# Shaping a nanobody against a histidine-containing phosphotransfer protein

A binder at this site had to cover exposed hydrophobic side chains while accommodating the polar and charged groups around them, which are costly to bury without a partner. The target was a histidine-containing phosphotransfer protein from rosids, and the site comprised helices and a short loop.

Target sequence: MMLLLKELLNDNYKEIEQLEDDDNPGFLEEVFDSFWSNSTQLLASIEEDMYKTPPDYISMDKNLHQLKGSSASVGANKIRITVDIIREHLKEENLEIAKGSLRKLKMEHTTLKFKLDDYFQLLKQLGAAGP

Starting nanobody: QVQLQESGGGTVQPGGSLKLSCSAAPELARSIQNMGWFRQAPGQEREFVAGIYLGIGRTYYADSVKGRFTISRDNAMNAVYLQMNSVKAEDTAVYYCAAGGIFGRLDREEYYDYWGQGTQVTVSS

Computed backbone of the complex, before any changes:
């Protein structure tokens, strides 16, 4: 599980994992639940703005900036990188390329969520032997 | 350019209350995950008071203020507050707001990259 996640997460994830202990139970999962809630809303807003006539470039960049920050904080490095790519394409007004990169971003987001949900469920099964 | 701005300091009587505020500039607010309050009395080392993980709302307090002080956040305004109740003479200090972009222990100064200028709180009869 940890080895499979190494390509998707950087050392910032490790810091979050190390904060979970007997005095801070459930911290890791709570941080990622918050991240999934916020990132899902941001992706929906970015996509809506991208398909407006005309596209809302100011709103897209604001939301992409926020997604970059939250992704960096949780160590979601592939997502952060794809966000930066989208921001560069939008800066050049390459909208159709940005739409393609958004589809990639949504796939990376879904993949990470699936793998982390799987991993957190495993941790719960191991912890359920305790309580 | 001011990135964190404290306000609300002043003089208060023992047993009284005071509310401090700290605002993060919009660009900073998009990249921070932790905020906290530290304080420094004359001749003392700066000490942790209270901290919060902005995204999830978990709060942590120094033992000396637990039950008397409350840290809270305003997500819409990118701000945190410190409600100080039942204040004591030993609460007299300059109070600093701090913010960090990486998750870490809230009571450790090393996890805060941005610091305000400080606001004086004086508890006197």
């Amino acid at each position: 599980m940890m080895l499979l996640l190494k390509e998707l997460l950087n050392d910032n994830y490790k810091e979050i994992e190390q904060l979970e202990d007997d005095d801070n139970p459930g911290f890791l999962e709570e941080v990622f639940d918050s991240f999934w809630s916020n990132s899902t809303q941001l992706l929906a807003s970015i996509e809506e703005d991208m398909y407006k006539t005309p596209p809302d470039y100011i709103s897209m960049d604001k939301n992409l900036h926020q997604l970059k920050g939250s992704s960096a904080s949780v160590g979601a490095n592939k997502i952060r990188i794809t966000v930066d790519i989208i921001r560069e394409h939008l800066k050049e007004e390459n909208l159709e390329i940005a739409k393609g990169s958004l589809r990639k971003l949504k796939m990376e987001h879904t993949t990470l969520k699936f793998k982390l949900d799987d991993y957190f469920q495993l941790l719960k099964q191991l912890g359920a032997a305790g309580p | 350019q001011v990135q964190l701005q404290e306000s609300g300091g002043g003089t208060v009587q023992p047993g009284g209350s005071l509310k401090l505020s700290c605002s993060a500039a919009p660009e900073l607010a998009r990249s921070i995950q932790n905020m906290g309050w530290f304080r420094q009395a004359p001749g003392q080392e700066r000490e942790f008071v209270a901290g919060i993980y902005l995204g999830i709302g978990r709060t942590y307090y120094a033992d000396s203020v637990k039950g008397r002080f409350t840290i809270s956040r305003d997500n819409a305004m990118n701000a945190v507050y410190l409600q100080m109740n039942s204040v004591k003479a030993e609460d007299t200090a300059v109070y600093y707001c701090a913010a960090g972009g990486i998750f870490g222990r809230l009571d450790r100064e090393e996890y805060y990259d941005y610091w305000g200028q400080g606001t004086q709180v004086t508890v006197s009869s």

All structures and changes in binding were computed, not measured experimentally. Each round edited the baseline, the best design so far. Numbering is sequential along each chain, rather than by antibody convention, and edited residues always belong to the binder.

## 1. R58->K + G104->Y

R58 in CDR2 hydrogen-bonded to target N24 and the P25 backbone, lay against F27 and formed a salt bridge with E30. G104 in CDR3 grazed target L19. The variant was predicted to bind far worse and had no reliable pose. Lysine may have failed to reproduce arginine's bonding network, or tyrosine may have crowded the loop.

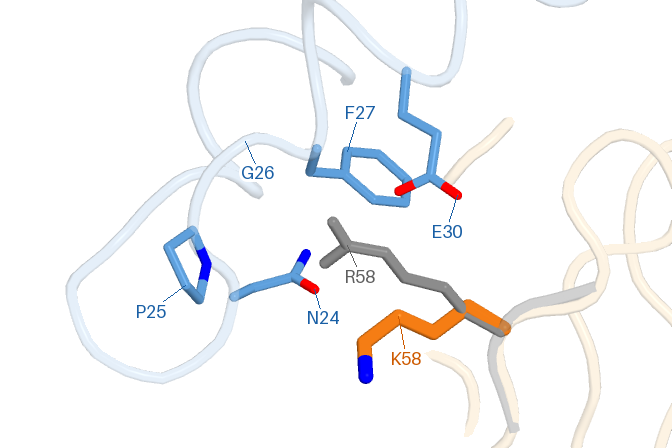
R58->K, overlaid on the earlier pose, with target N24, P25, G26, F27 and E30 (old side chain gray, new orange, target blue). Each close-up shows one of several predicted models, with close polar atoms joined by dashes; the text follows the consensus of the predictions, so the two can differ.

## 2. F103->Y

F103 in CDR3 rested on target I16, F27, V31 and S73. Tyrosine was predicted to bind better and entered the baseline. It kept those contacts, while binder E27 gained a hydrogen bond to target H65. The ring still suited this largely hydrophobic patch, but no partner for the hydroxyl explained the gain.

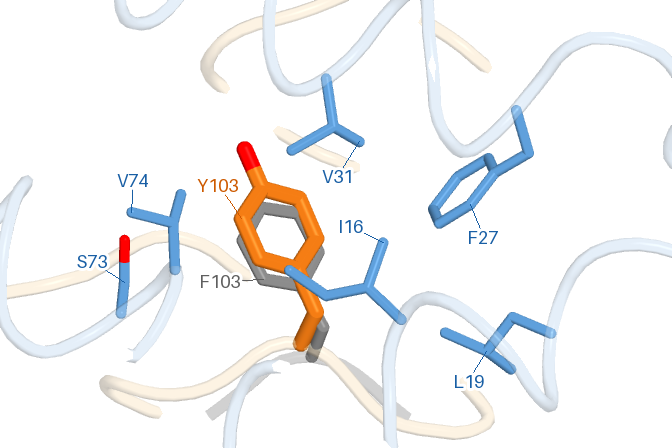
F103->Y with target I16, L19, F27, V31, S73 and V74.

## 3. G101->E + G104->S + Y111->K

Within CDR3, G101 brushed target S73, G104 brushed target L19, and Y111 packed against and hydrogen-bonded to target E15. Predicted binding was better, and all three edits were carried forward. E101 and S104 remained marginal contacts, and K111 had no stable partner, leaving the improvement unexplained.

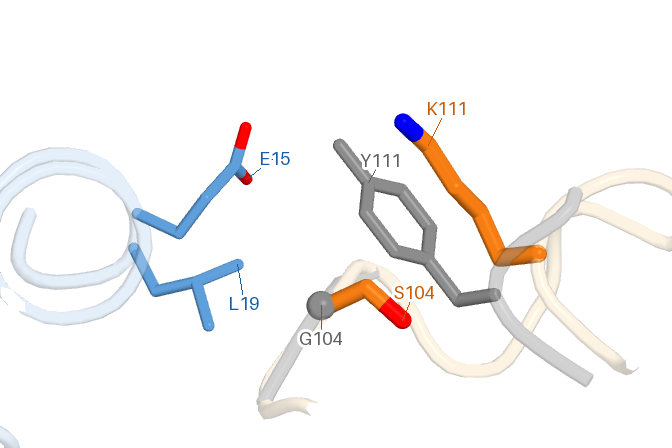
Y111->K + G104->S with target E15 and L19.

## 4. Y53->R + E101->G + I102->P

Y53 in CDR2 leaned on target F27; in CDR3, E101 skimmed target S73 and I102 met target N12. This combination was predicted to bind far worse. No dependable pose emerged, so an unwelcome charge beside the hydrophobic patch and a proline-distorted loop remained only possibilities.

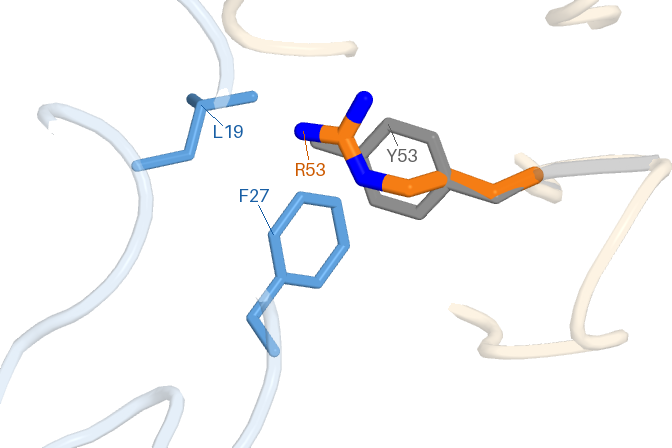
Y53->R, overlaid on the earlier pose, with target L19 and F27.

## 5. S31->D + G55->S + I56->R

S31 in CDR1 grazed target G69. In CDR2, the G55 backbone hydrogen-bonded to target S34, and I56 covered target F27, E30 and V31. Far worse binding was predicted. D31 and S55 only brushed target H65 and S34, respectively, and binder R30 left H65. R56 lay against target E30 and S34, suggesting that lost hydrophobic coverage contributed.

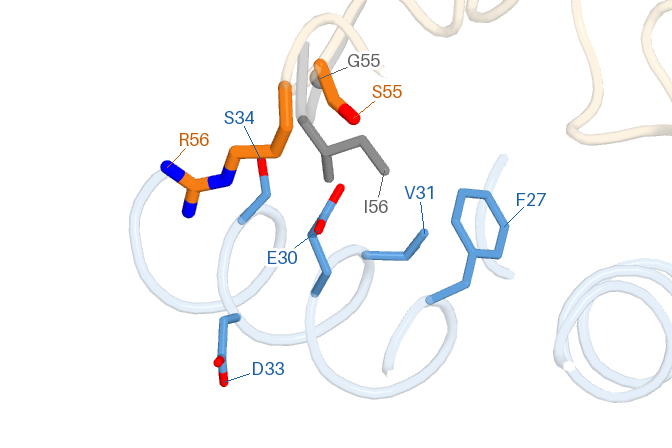
I56->R + G55->S with target F27, E30, V31, D33 and S34.

## 6. G55->N

G55, whose backbone bonded to target S34, was replaced alone. The variant was predicted to bind about as well, and the baseline stood. N55 retained only a glancing contact with that serine, suggesting that the hydrogen bond was dispensable.

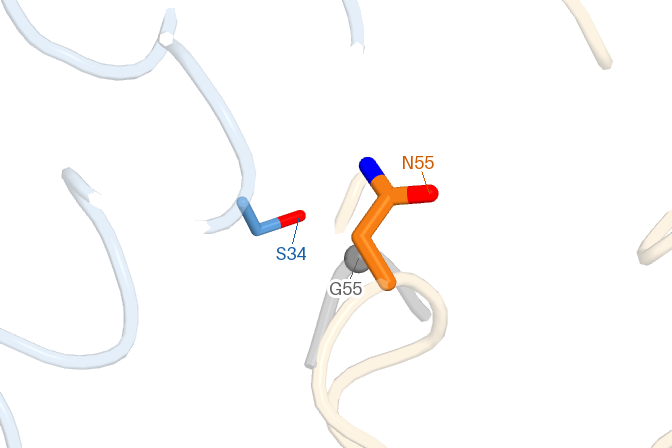
G55->N with target S34.

## 7. R58->Q + R105->H

R58 linked target N24, P25, F27 and E30, while R105 in CDR3 rested on target L19. The pair was predicted to bind worse. H105 preserved its contact, but Q58 made only a hydrogen bond to target E30. The shorter, neutral amide probably could not replace arginine's reach and charge.

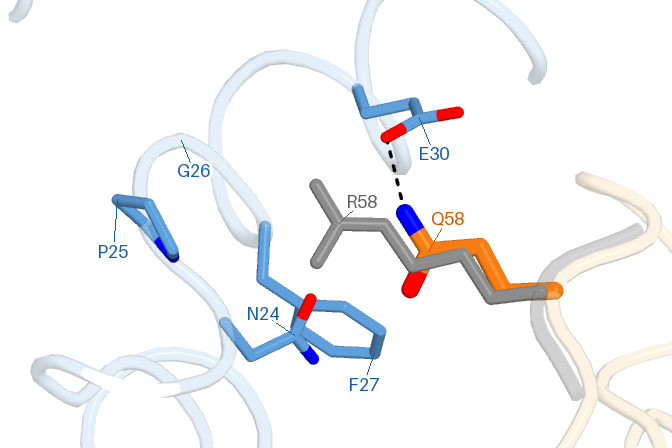
R58->Q with target N24, P25, G26, F27 and E30.

## 8. I56->F + Y103->F + R105->Y

I56 and Y103 shared target F27 and V31, and R105 touched target L19. Together, the edits made predicted binding far worse. F56 kept isoleucine's contacts, but F103 lost target F27. New hydrogen bonds joined Y105 to target D21 and binder Y60 to the target D23 backbone. These apparently could not offset the damage, perhaps crowding on the hydrophobic patch.

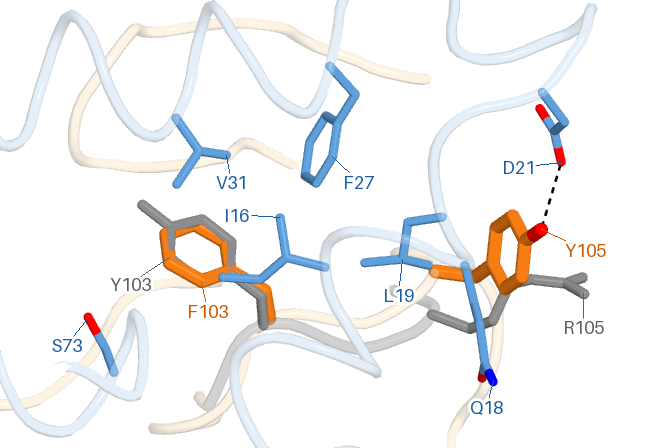
Y103->F + R105->Y with target I16, Q18, L19, D21, F27, V31 and S73.

## 9. R30->F + I102->L

R30 in CDR1 lay against target H65, and I102 against target N12. Predicted binding was essentially unchanged, and neither edit was kept. F30 met target Q66 instead, while L102 preserved the existing contact, suggesting some tolerance at both positions.

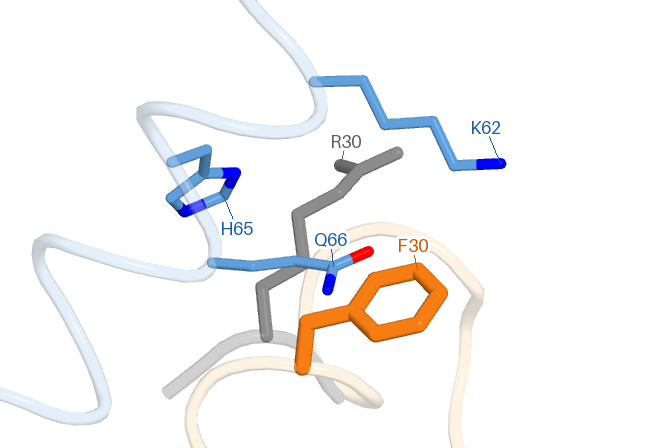
R30->F with target K62, H65 and Q66.

## 10. Y103->F + S104->G + D113->E

Y103 covered the hydrophobic patch, S104 skimmed target L19, and D113, also in CDR3, had no persistent contact. The design was predicted to bind worse. F103 kept the same partners, G104 grazed target E15 and L19, and E113 stayed unengaged, but binder G55 lost its hydrogen bond. Given round 2, removing the tyrosine hydroxyl was a plausible contributor.

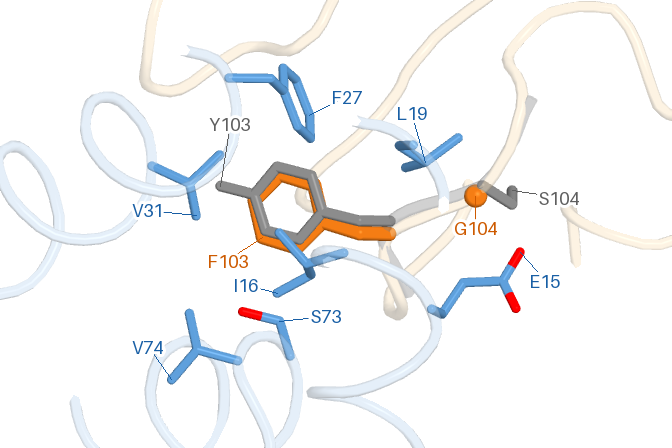
Y103->F + S104->G with target E15, I16, L19, F27, V31, S73 and V74.

## 11. Y103->L

Y103, seated on target I16, F27, V31 and S73, was the only residue changed. With leucine, the nanobody was predicted to bind far worse. Contact with target F27 disappeared while the others persisted, suggesting that a smaller aliphatic group could not span the patch as a ring did.

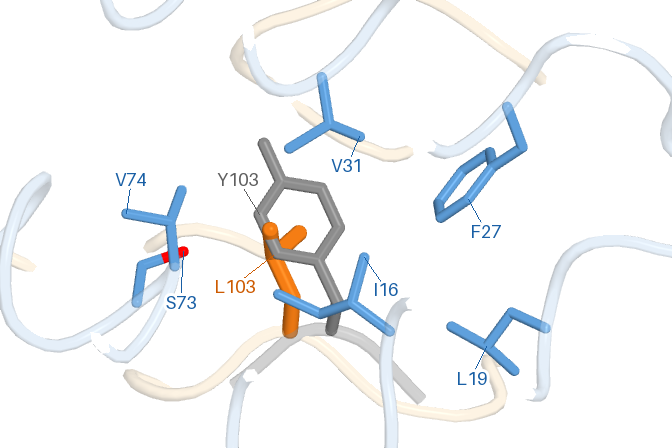
Y103->L with target I16, L19, F27, V31, S73 and V74.

## 12. R58->Q + Y103->S

R58 held the target's loop and E30, while Y103 occupied the adjoining patch. Worse binding was predicted, and the pose shifted. Q58 now lay on target F27, E30 and V31 and hydrogen-bonded to S34; S103 formed hydrogen bonds with target N12 and S73. This rearrangement may explain why losing the ring cost less than in round 11.

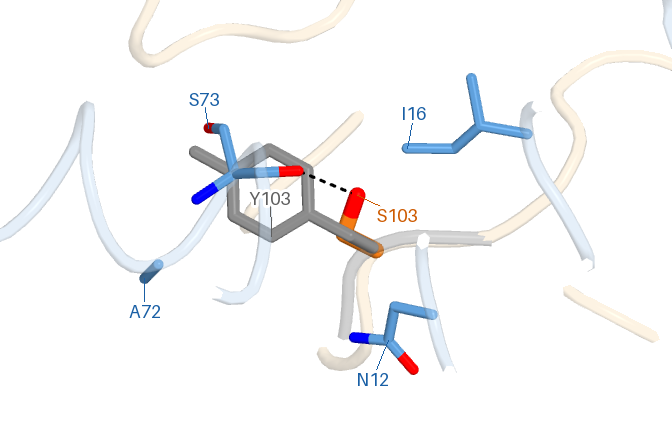
Y103->S, with the old binder overlaid on the new pose, beside target N12, I16, A72 and S73.

## 13. G55->M + I102->L

G55 bonded through its backbone to target S34, and I102 touched target N12. The variant was predicted to bind better and became the baseline. M55 reached target N38, L102 kept its partner, and binder R30 settled against target K62 despite their like charges. Methionine's added packing plausibly helped, although neither edit was tested alone.

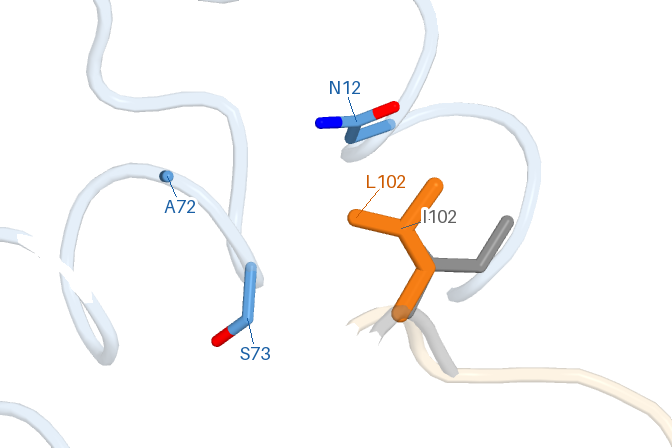
I102->L with target N12, A72 and S73.

## 14. R30->Q + I56->Y

R30 lay along target K62, H65 and Q66, and I56 on target F27, E30 and V31. The prediction was for far worse binding, with no trustworthy pose. Tyrosine may have been too bulky at position 56, but its effect could not be separated from that of Q30.

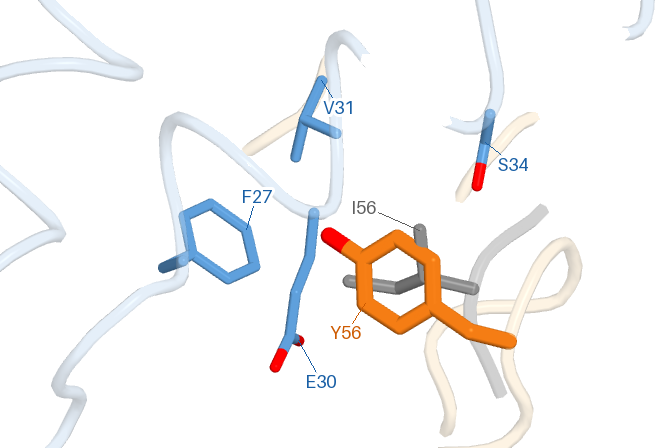
I56->Y with target F27, E30, V31 and S34.

## 15. E27->Y + Y53->W

E27 in CDR1 hydrogen-bonded to target H65, and Y53 touched target F27. This pair was predicted to bind worse. W53 additionally reached target L19, and binder K111 formed a salt bridge with target E15. However, Y27 lost the hydrogen bond and binder M55 left target N38, losses that may have outweighed the gains.

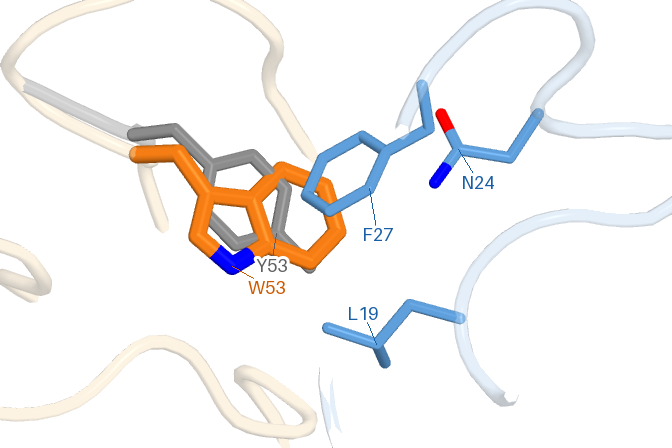
Y53->W with target L19, N24 and F27.

## 16. R30->W + Y53->L + I56->R

R30 contacted target K62, H65 and Q66, while Y53 and I56 both met target F27. Predicted binding became far worse. W30 only grazed target Q66, and L53 kept its contact. R56 formed a salt bridge with target E30 but abandoned F27 and V31, and binder R58 lost target P25 and F27. As in round 5, arginine seemed a poor substitute for hydrophobic packing.

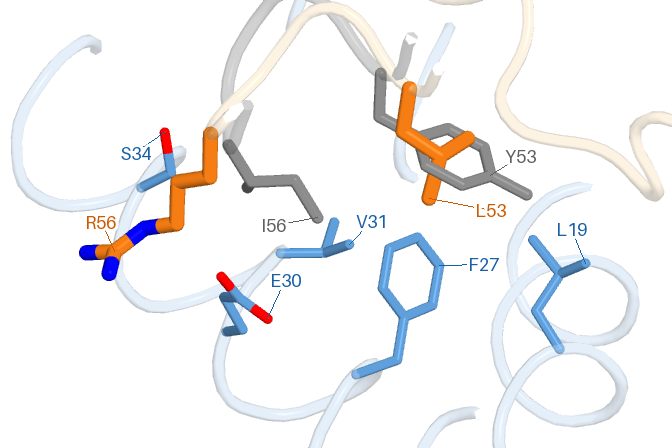
I56->R + Y53->L with target L19, F27, E30, V31 and S34.

## What the predictions favored

The best design arose in round 13 and carried G55->M + G101->E + I102->L + F103->Y + G104->S + Y111->K. It was predicted to bind far better than the start, with a confidently modelled interface.

Final nanobody: QVQLQESGGGTVQPGGSLKLSCSAAPELARSIQNMGWFRQAPGQEREFVAGIYLMIGRTYYADSVKGRFTISRDNAMNAVYLQMNSVKAEDTAVYYCAAGELYSRLDREEKYDYWGQGTQVTVSS

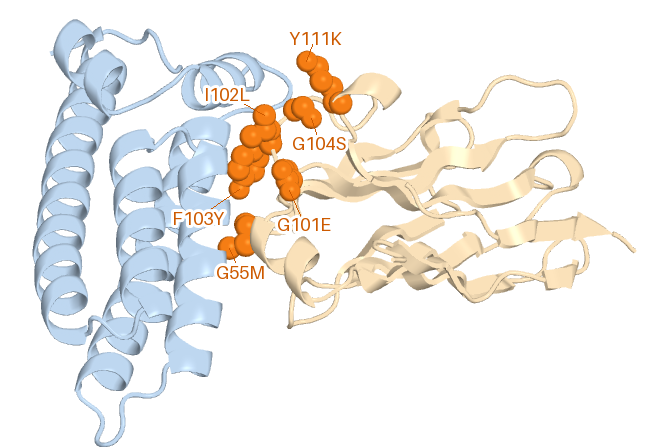
The final complex, with the target pale blue, the binder pale orange and side chains differing from the start as orange spheres.

The predictions favored an interface built around target F27, enclosed by binder Y53, I56, R58 and Y103. The clearest preference was at position 103, where single edits placed tyrosine above phenylalanine and far above leucine. Combined edits gave less direct support for tyrosine at 53, a compact hydrophobic side chain at 56, and arginine at 58 to bridge the target's loop and E30.

At the rim, the favored design paired binder E27 with target H65, binder M55 with target N38, and binder L102 with target N12. The predictions argued against removing the ring at 103, shortening R58, or placing arginine or an aromatic ring at 56. New hydrogen bonds and salt bridges did not rescue variants that disturbed this core.